The target is a bacterial DUF4406 domain-containing protein, and its partner is a 72-residue minibinder. None of these binders has been made or tested, so every structure and binding effect is a prediction.

Target: MTTERTIYISLPISGRDPEEARQEADSVKHALSRQGYRPVSPFDICHGKHPQYADYICNDLRALADCDAIFMCQGWNASRGCRIEHKFAEEFGKRIIYQQAEE

Starting binder: NYPSGLSLLEEIPQIPKALPMIAPYLLKESTRRARESGENVEEAVGKVTKKLIRFTRSVMEDDERDLEAALQ

In silico complex, binder last:
Amino acid sequence: MTTERTIYISLPISGRDPEEARQEADSVKHALSRQGYRPVSPFDICHGKHPQYADYICNDLRALADCDAIFMCQGWNASRGCRIEHKFAEEFGKRIIYQQAEE
Amino acid sequence: NYPSGLSLLEEIPQIPKALPMIAPYLLKESTRRARESGENVEEAVGKVTKKLIRFTRSVMEDDERDLEAALQ
Repeated sequence: MTTERTIYISLPISGRDPEEARQEADSVKHALSRQGYRPVSPFDICHGKHPQYADYICNDLRALADCDAIFMCQGWNASRGCRIEHKFAEEFGKRIIYQQAEE
Repeated sequence: NYPSGLSLLEEIPQIPKALPMIAPYLLKESTRRARESGENVEEAVGKVTKKLIRFTRSVMEDDERDLEAALQ
């Protein structure tokens, strides 16, 4: 029985230390893999040479469109990129899963 | 990276560029999927088009609000 479910990781990146953002994305990716998902991190997406902000948005949304679900990381509602991805998921019927606060 | 106010000024102008770039991909995939599944292609493409229009409007309205707030 194949039940692979692809899930896009919506993580705030803009305005952050890129290394910290990548490490957080890798941690989320690992946790989702252990839950049986096939995760797609924004850091895994190819944007070509000299990408502009529009290229990031477009390519990230194309990757999300091909996923079954989206995982909203903490802080997503203050991130424009994440809010755009959330609106896409709502309109296109993606399953939306929210990261829980750590205890 | 820049403070949030400068980020808005740099990011918002790029949104009108990004959103139209996605439409060809979504419509092509909708057409392909409808043909492969035997669904009505015109109907499937129409549904995706409506969703894309609503999505685009929602993003632009949100950006307009953010820009207005940042400039006051």

The binder lays two helices across a mostly helical face of the target. Its first helix runs from the target's Y53 and A54 toward F88 and F92. On the second, F55 nestles among the target's L61, I84, K87, F88 and E91. Salt bridges flank this core: the binder's E11, D62, D63 and D66 pair with the target's R80 or R83, and its R54 with the target's E91.

Each step is built on the best design so far and compared with it. Swaps always name binder residues.

## Step 1: N1Q/I22F

True or false: N1Q/I22F would boost affinity for the target. False; predicted affinity stays level.

In the opening loop, Q1 gains a backbone hydrogen bond to the target's Y56. On the first helix, the larger F22 keeps the target's L61 and trades C58 for R62, A65 and F88. The added contacts bring no net gain, and the starting design stays.

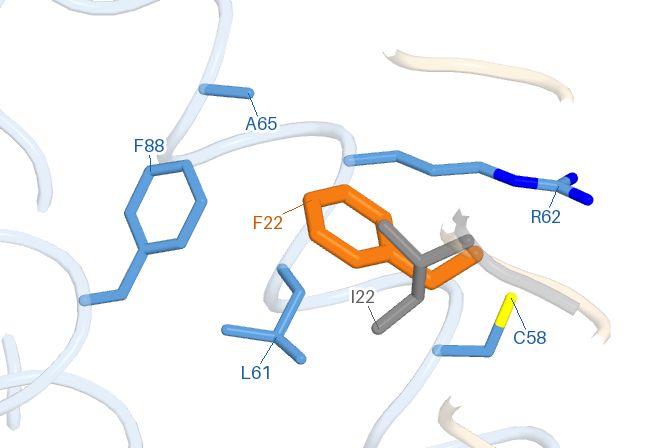
I22F beside the target's C58, L61, R62, A65 and F88, with the old side chain gray, the new one orange and target residues blue. Here and below, any dashes link polar atoms that lie close in one sampled model; the description keeps to bonds found in a majority of the models.

## Step 2: E11Y/M21W

E11Y/M21W would impair recognition of the target. True? Yes, predicted recognition suffers badly.

The binder's E11 lay against the target's Y53 and paired with R80, whereas uncharged Y11 only grazes R80. W21 reaches just the target's C58, as methionine did. The binder's Q14 also lets go of the target's A54, suggesting a loosened first helix.

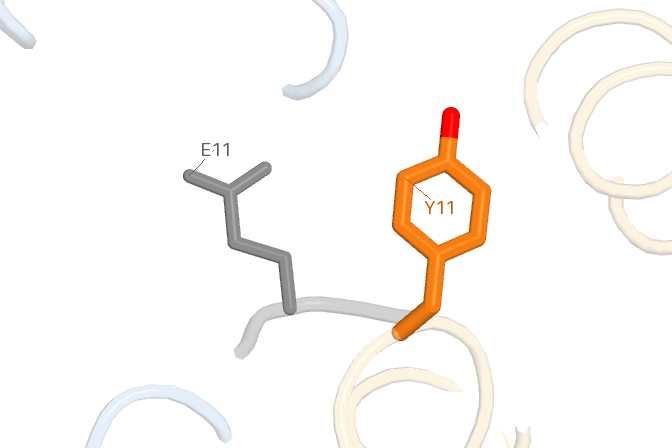
E11Y, with the old binder overlaid on the new pose and no target residue near enough to draw.

## Step 3: E11Q/Q14Y/Y25L/R54L

True or false: with E11Q/Q14Y/Y25L/R54L, the binder no longer binds as well. True, it is predicted to bind far less well.

Neutral Q11 and L54 give up salt bridges to the target's R80 and E91. Y14 and L25 still touch the target's Y53 and R62, respectively, but lose hydrogen bonds to its A54 backbone and D66. Shedding four polar links together probably explains the drop.

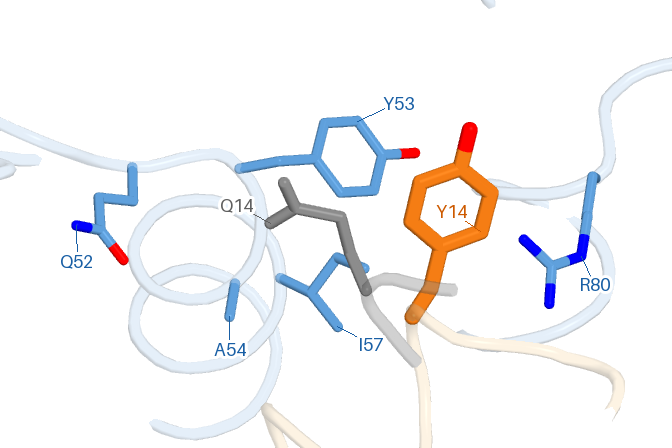
Q14Y near the target's Q52, Y53, A54, I57 and R80.

## Step 4: N1Q/P13A

Does N1Q/P13A strengthen, weaken or preserve binding? It strengthens it, by this estimate, and both swaps carry forward.

The binder's N1 had no lasting contact. The longer Q1 hydrogen-bonds to the target's R22, rests on F43 and makes a backbone hydrogen bond to Y56. Position 13 stays off the interface, though alanine may steady the first helix better than proline. The binder's S58 loses its hydrogen bond to the target's K87. Since N1Q also appeared in the level step 1, it cannot claim the gain alone.

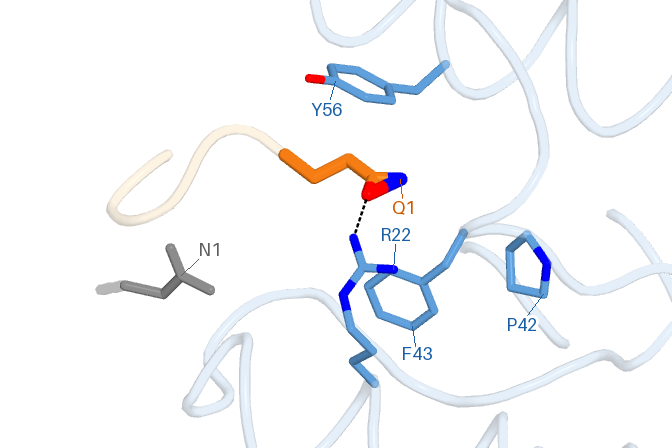
N1Q near the target's R22, P42, F43 and Y56, with the old binder overlaid on the new pose.

## Step 5: P3I/I12V/M21H/L26Y

Pick the word for P3I/I12V/M21H/L26Y binding: stronger or weaker? Weaker, and by a wide predicted margin.

I3 loses proline's contact with the target's Y56, and the shorter V12 only brushes R80. H21 keeps the target's C58, while Y26 adds A65 to leucine's F88 and F92. The binder's D66 also loses its salt bridge to the target's R80. These scattered losses may outweigh tyrosine's extra reach.

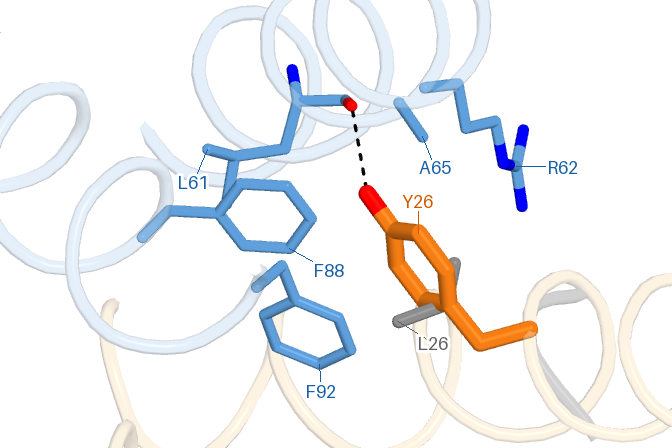
L26Y among the target's L61, R62, A65, F88 and F92.

## Step 6: I22F/Y25W

Before I22F/Y25W goes on an order sheet, does it hurt binding? Yes, predicted binding suffers greatly.

F22 adds the target's F88 to L61 and R62. W25 trades tyrosine's hydrogen bond with the target's D66 for one to the A65 backbone, and also reaches F88 and F92. Further back, the binder's Q14 and A18 lose their hold around the target's Y53 and A54. Two bulky rings one turn apart may lever the helix away.

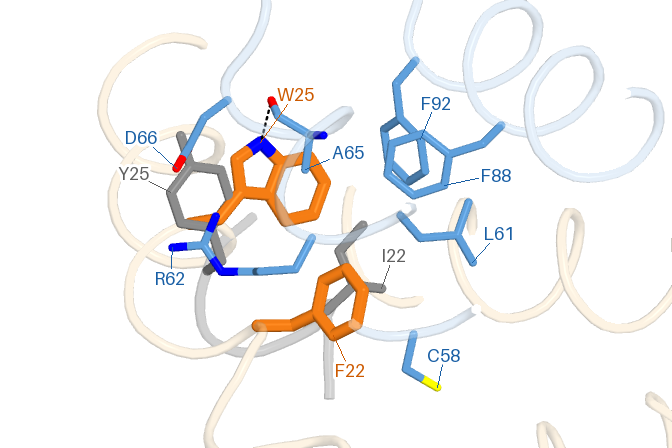
Y25W and I22F near the target's L61, R62, A65, D66, F88 and F92, with the old binder overlaid on the new pose.

## Step 7: E11F/K17F/R54Q/D62S

True or false: E11F/K17F/R54Q/D62S would raise affinity. False; computed affinity falls steeply.

F11 still lies against the target's Y53 and R80 but cannot form a salt bridge. Q54 and S62 forfeit those to the target's E91 and R83, and F17 finds no partner. Losing three charge pairs is the likely cost.

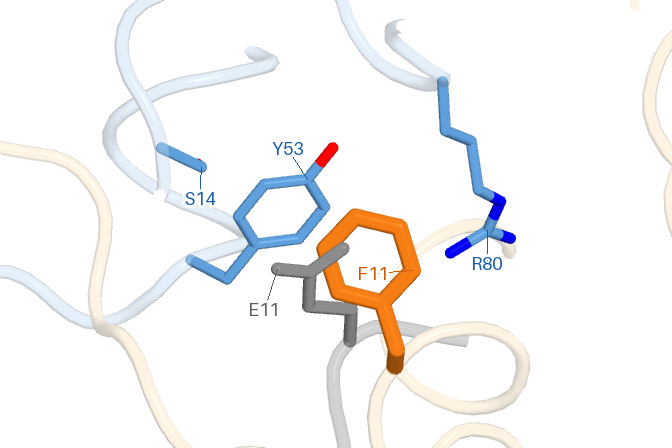
E11F beside the target's S14, Y53 and R80.

## Step 8: Y25W/E43V

Y25W/E43V would impair recognition. True? True, the prediction is for poorer recognition.

W25 lies against the target's A65 and D66, without tyrosine's hydrogen bond or its contact with R62. Position 43, on the second helix, makes no steady target contact either way, though valine is less suited to helices than glutamate. The contacts do not settle which swap is responsible.

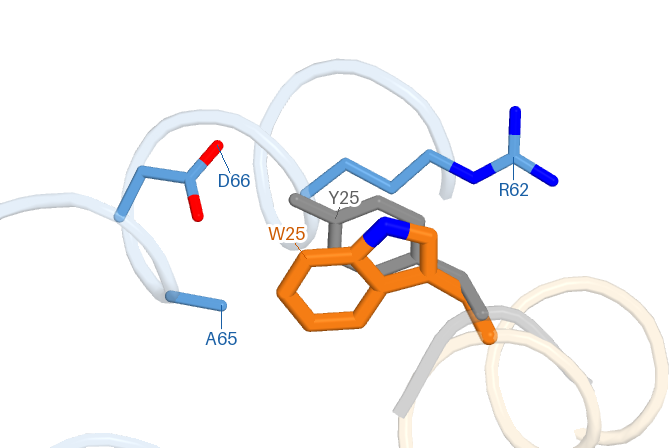
Y25W beside the target's R62, A65 and D66.

## Step 9: I12E/D62A

True or false: with I12E/D62A, the binder holds the target less well. True, modelled binding weakens.

E12 replaces nonpolar contact with the target's R80 by a salt bridge. A62 loses aspartate's bridge to the target's R83 and most of its contact with K87. Another acid at the already well-paired R80 may be poor compensation.

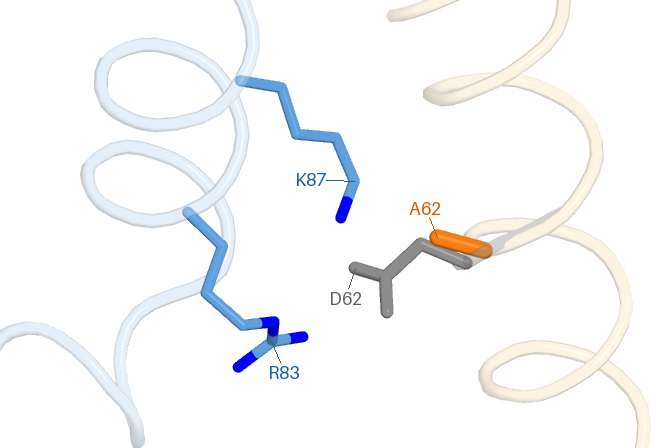
D62A facing the target's R83 and K87.

## Step 10: V48T/D63L

What is the best estimate for V48T/D63L: stronger, weaker or preserved binding? Stronger, by this estimate, so both swaps are kept.

On the second helix, T48 skims the target's F92 as valine did, and L63 gives up a salt bridge to R80. The binder's E11 now rests against that arginine, and its I15 against the target's Y53 and I57. Perhaps R80 had acids to spare, and removing one lets the first helix settle closer.

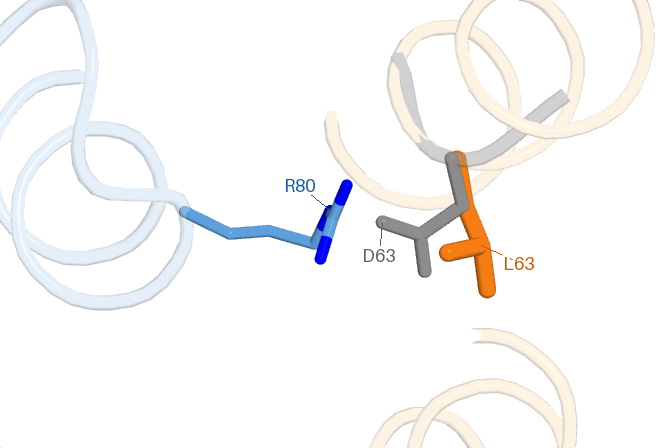
D63L beside the target's R80.

## Step 11: I22F/E64Q

Stronger or weaker with I22F/E64Q? Neither; predicted binding is about equal, and the swaps are set aside.

F22 adds the target's A65 and F88 to L61 and R62, while position 64 stays out of contact. As in step 1, the ring seems to fit without paying off.

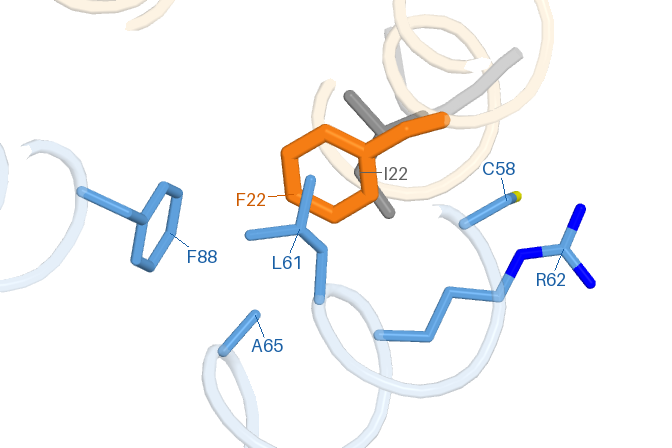
I22F among the target's C58, L61, R62, A65 and F88.

## Step 12: L6Y/Y25E/F55I/D62Y

Would ordering L6Y/Y25E/F55I/D62Y mean giving up binding? Yes, binding is expected to suffer.

Y6 keeps the target's Y53 and adds a backbone hydrogen bond to S14. E25 leaves the target's D66 and forms a salt bridge with R62. However, the smaller I55 no longer reaches the target's L61 and I84, and Y62 trades the R83 salt bridge for packing and a hydrogen bond to the I84 backbone. An underfilled core and that lost bridge plausibly outweigh the gains.

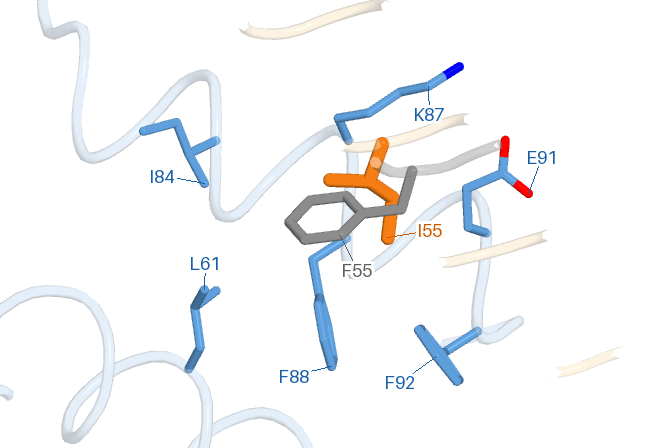
F55I among the target's L61, I84, K87, F88, E91 and F92.

## Step 13: Q1A/Y25R/F55R/L63N

True or false: Q1A/Y25R/F55R/L63N would boost affinity. False; predicted affinity drops sharply.

The binder shifts to a different pose. R25 pairs with the target's D66, but A1 and N63 lose their predecessors' light contacts, and R55 keeps none of phenylalanine's. Placing a charge at a largely hydrophobic site is the likeliest cause, though it is not tried alone.

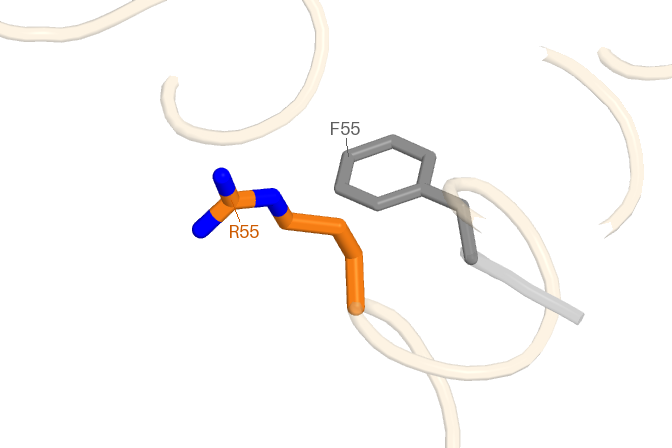
F55R, with the old binder overlaid on the new pose and no target residue close enough to show.

## Step 14: P16R/P24R/Y25W/M60E

P16R/P24R/Y25W/M60E would impair recognition. True? Not true; predicted recognition improves, and all four swaps carry forward.

W25 rests on the target's R62 and A65, giving up the hydrogen bond to D66. The other three positions have no steady target contact before or after. The binder's P3 gains the target's Y53 and Y56, and its Q14 a hydrogen bond to the Y53 backbone. Replacing two prolines may regularize the first helix. Y25W was also in two losing steps, so its effect may depend on its company.

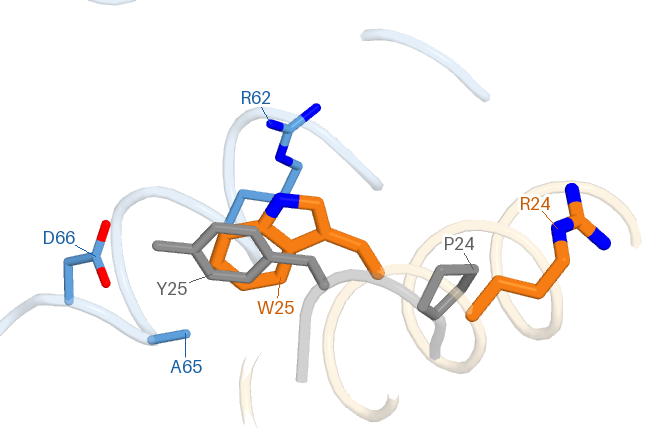
Y25W and P24R, shown with the target's R62, A65 and D66.

## Step 15: Q14E/W25Y/K28S/T48L

True or false: with Q14E/W25Y/K28S/T48L, the binder no longer binds as well. False; it is predicted to bind about equally, and the best design so far stands.

E14 preserves glutamine's hydrogen bonds to the backbone of the target's Y53 and A54. Y25 keeps the target's R62 but not A65, L48 leans more fully on F92, and position 28 remains uninvolved. Tryptophan at 25 thus appears dispensable.

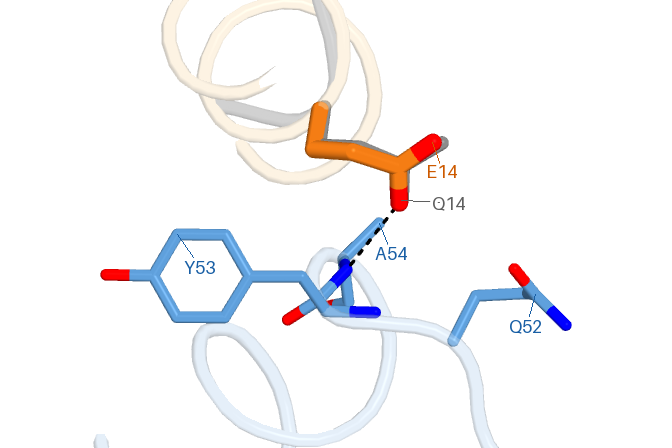
Q14E beside the target's Q52, Y53 and A54.

## Step 16: Y2D/L52A

Does Y2D/L52A strengthen, weaken or preserve binding? It preserves it, by this estimate, and is not adopted.

D2 keeps the target's I13 and gains S14, but loses tyrosine's contact with Y56 and hydrogen bond to D60. A52 retains little of leucine's contact with the target's F92. The contacts do not explain why these losses cost so little.

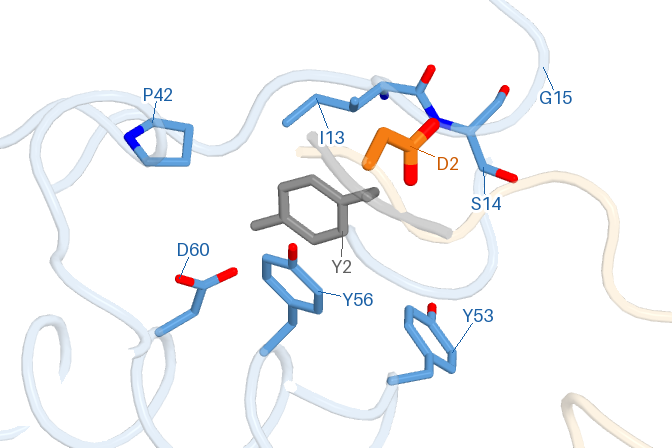
Y2D near the target's I13, S14, Y53, Y56 and D60.

## What this target wants

The best design overall comes from step 14 and carries N1Q/P13A/P16R/P24R/Y25W/V48T/M60E/D63L. It is predicted to bind far better than the start, with a confidently modelled interface.

Final binder: QYPSGLSLLEEIAQIRKALPMIARWLLKESTRRARESGENVEEAVGKTTKKLIRFTRSVEEDLERDLEAALQ

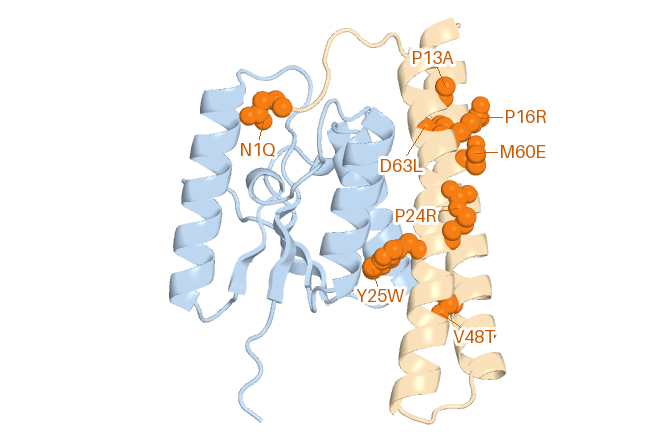
The final complex, with the target pale blue, the binder pale orange and side chains changed from the start as orange spheres.

Because swaps always came in groups, each preference is an inference. The predictions favor a hydrophobic core, with the binder's F55 filling the site between the target's L61, I84 and F88, supported by nonpolar side chains at binder positions 15, 18, 22, 26 and 59. Around it, they favor acids at binder positions 11, 62 and 66 for the target's R80 and R83, and arginine at 54 for its E91. Glutamine or glutamate suits binder position 14, bonding to the target's Y53 and A54 backbone. Position 25 accepts tyrosine or tryptophan, and 63 can do without its acid.

Away from the interface, the predictions favor the sets that replace the first helix's prolines at 13, 16 and 24. They argue against a smaller or charged residue at binder position 55, against stripping the charge from 11, 54 or 62, and against pairing F22 with W25.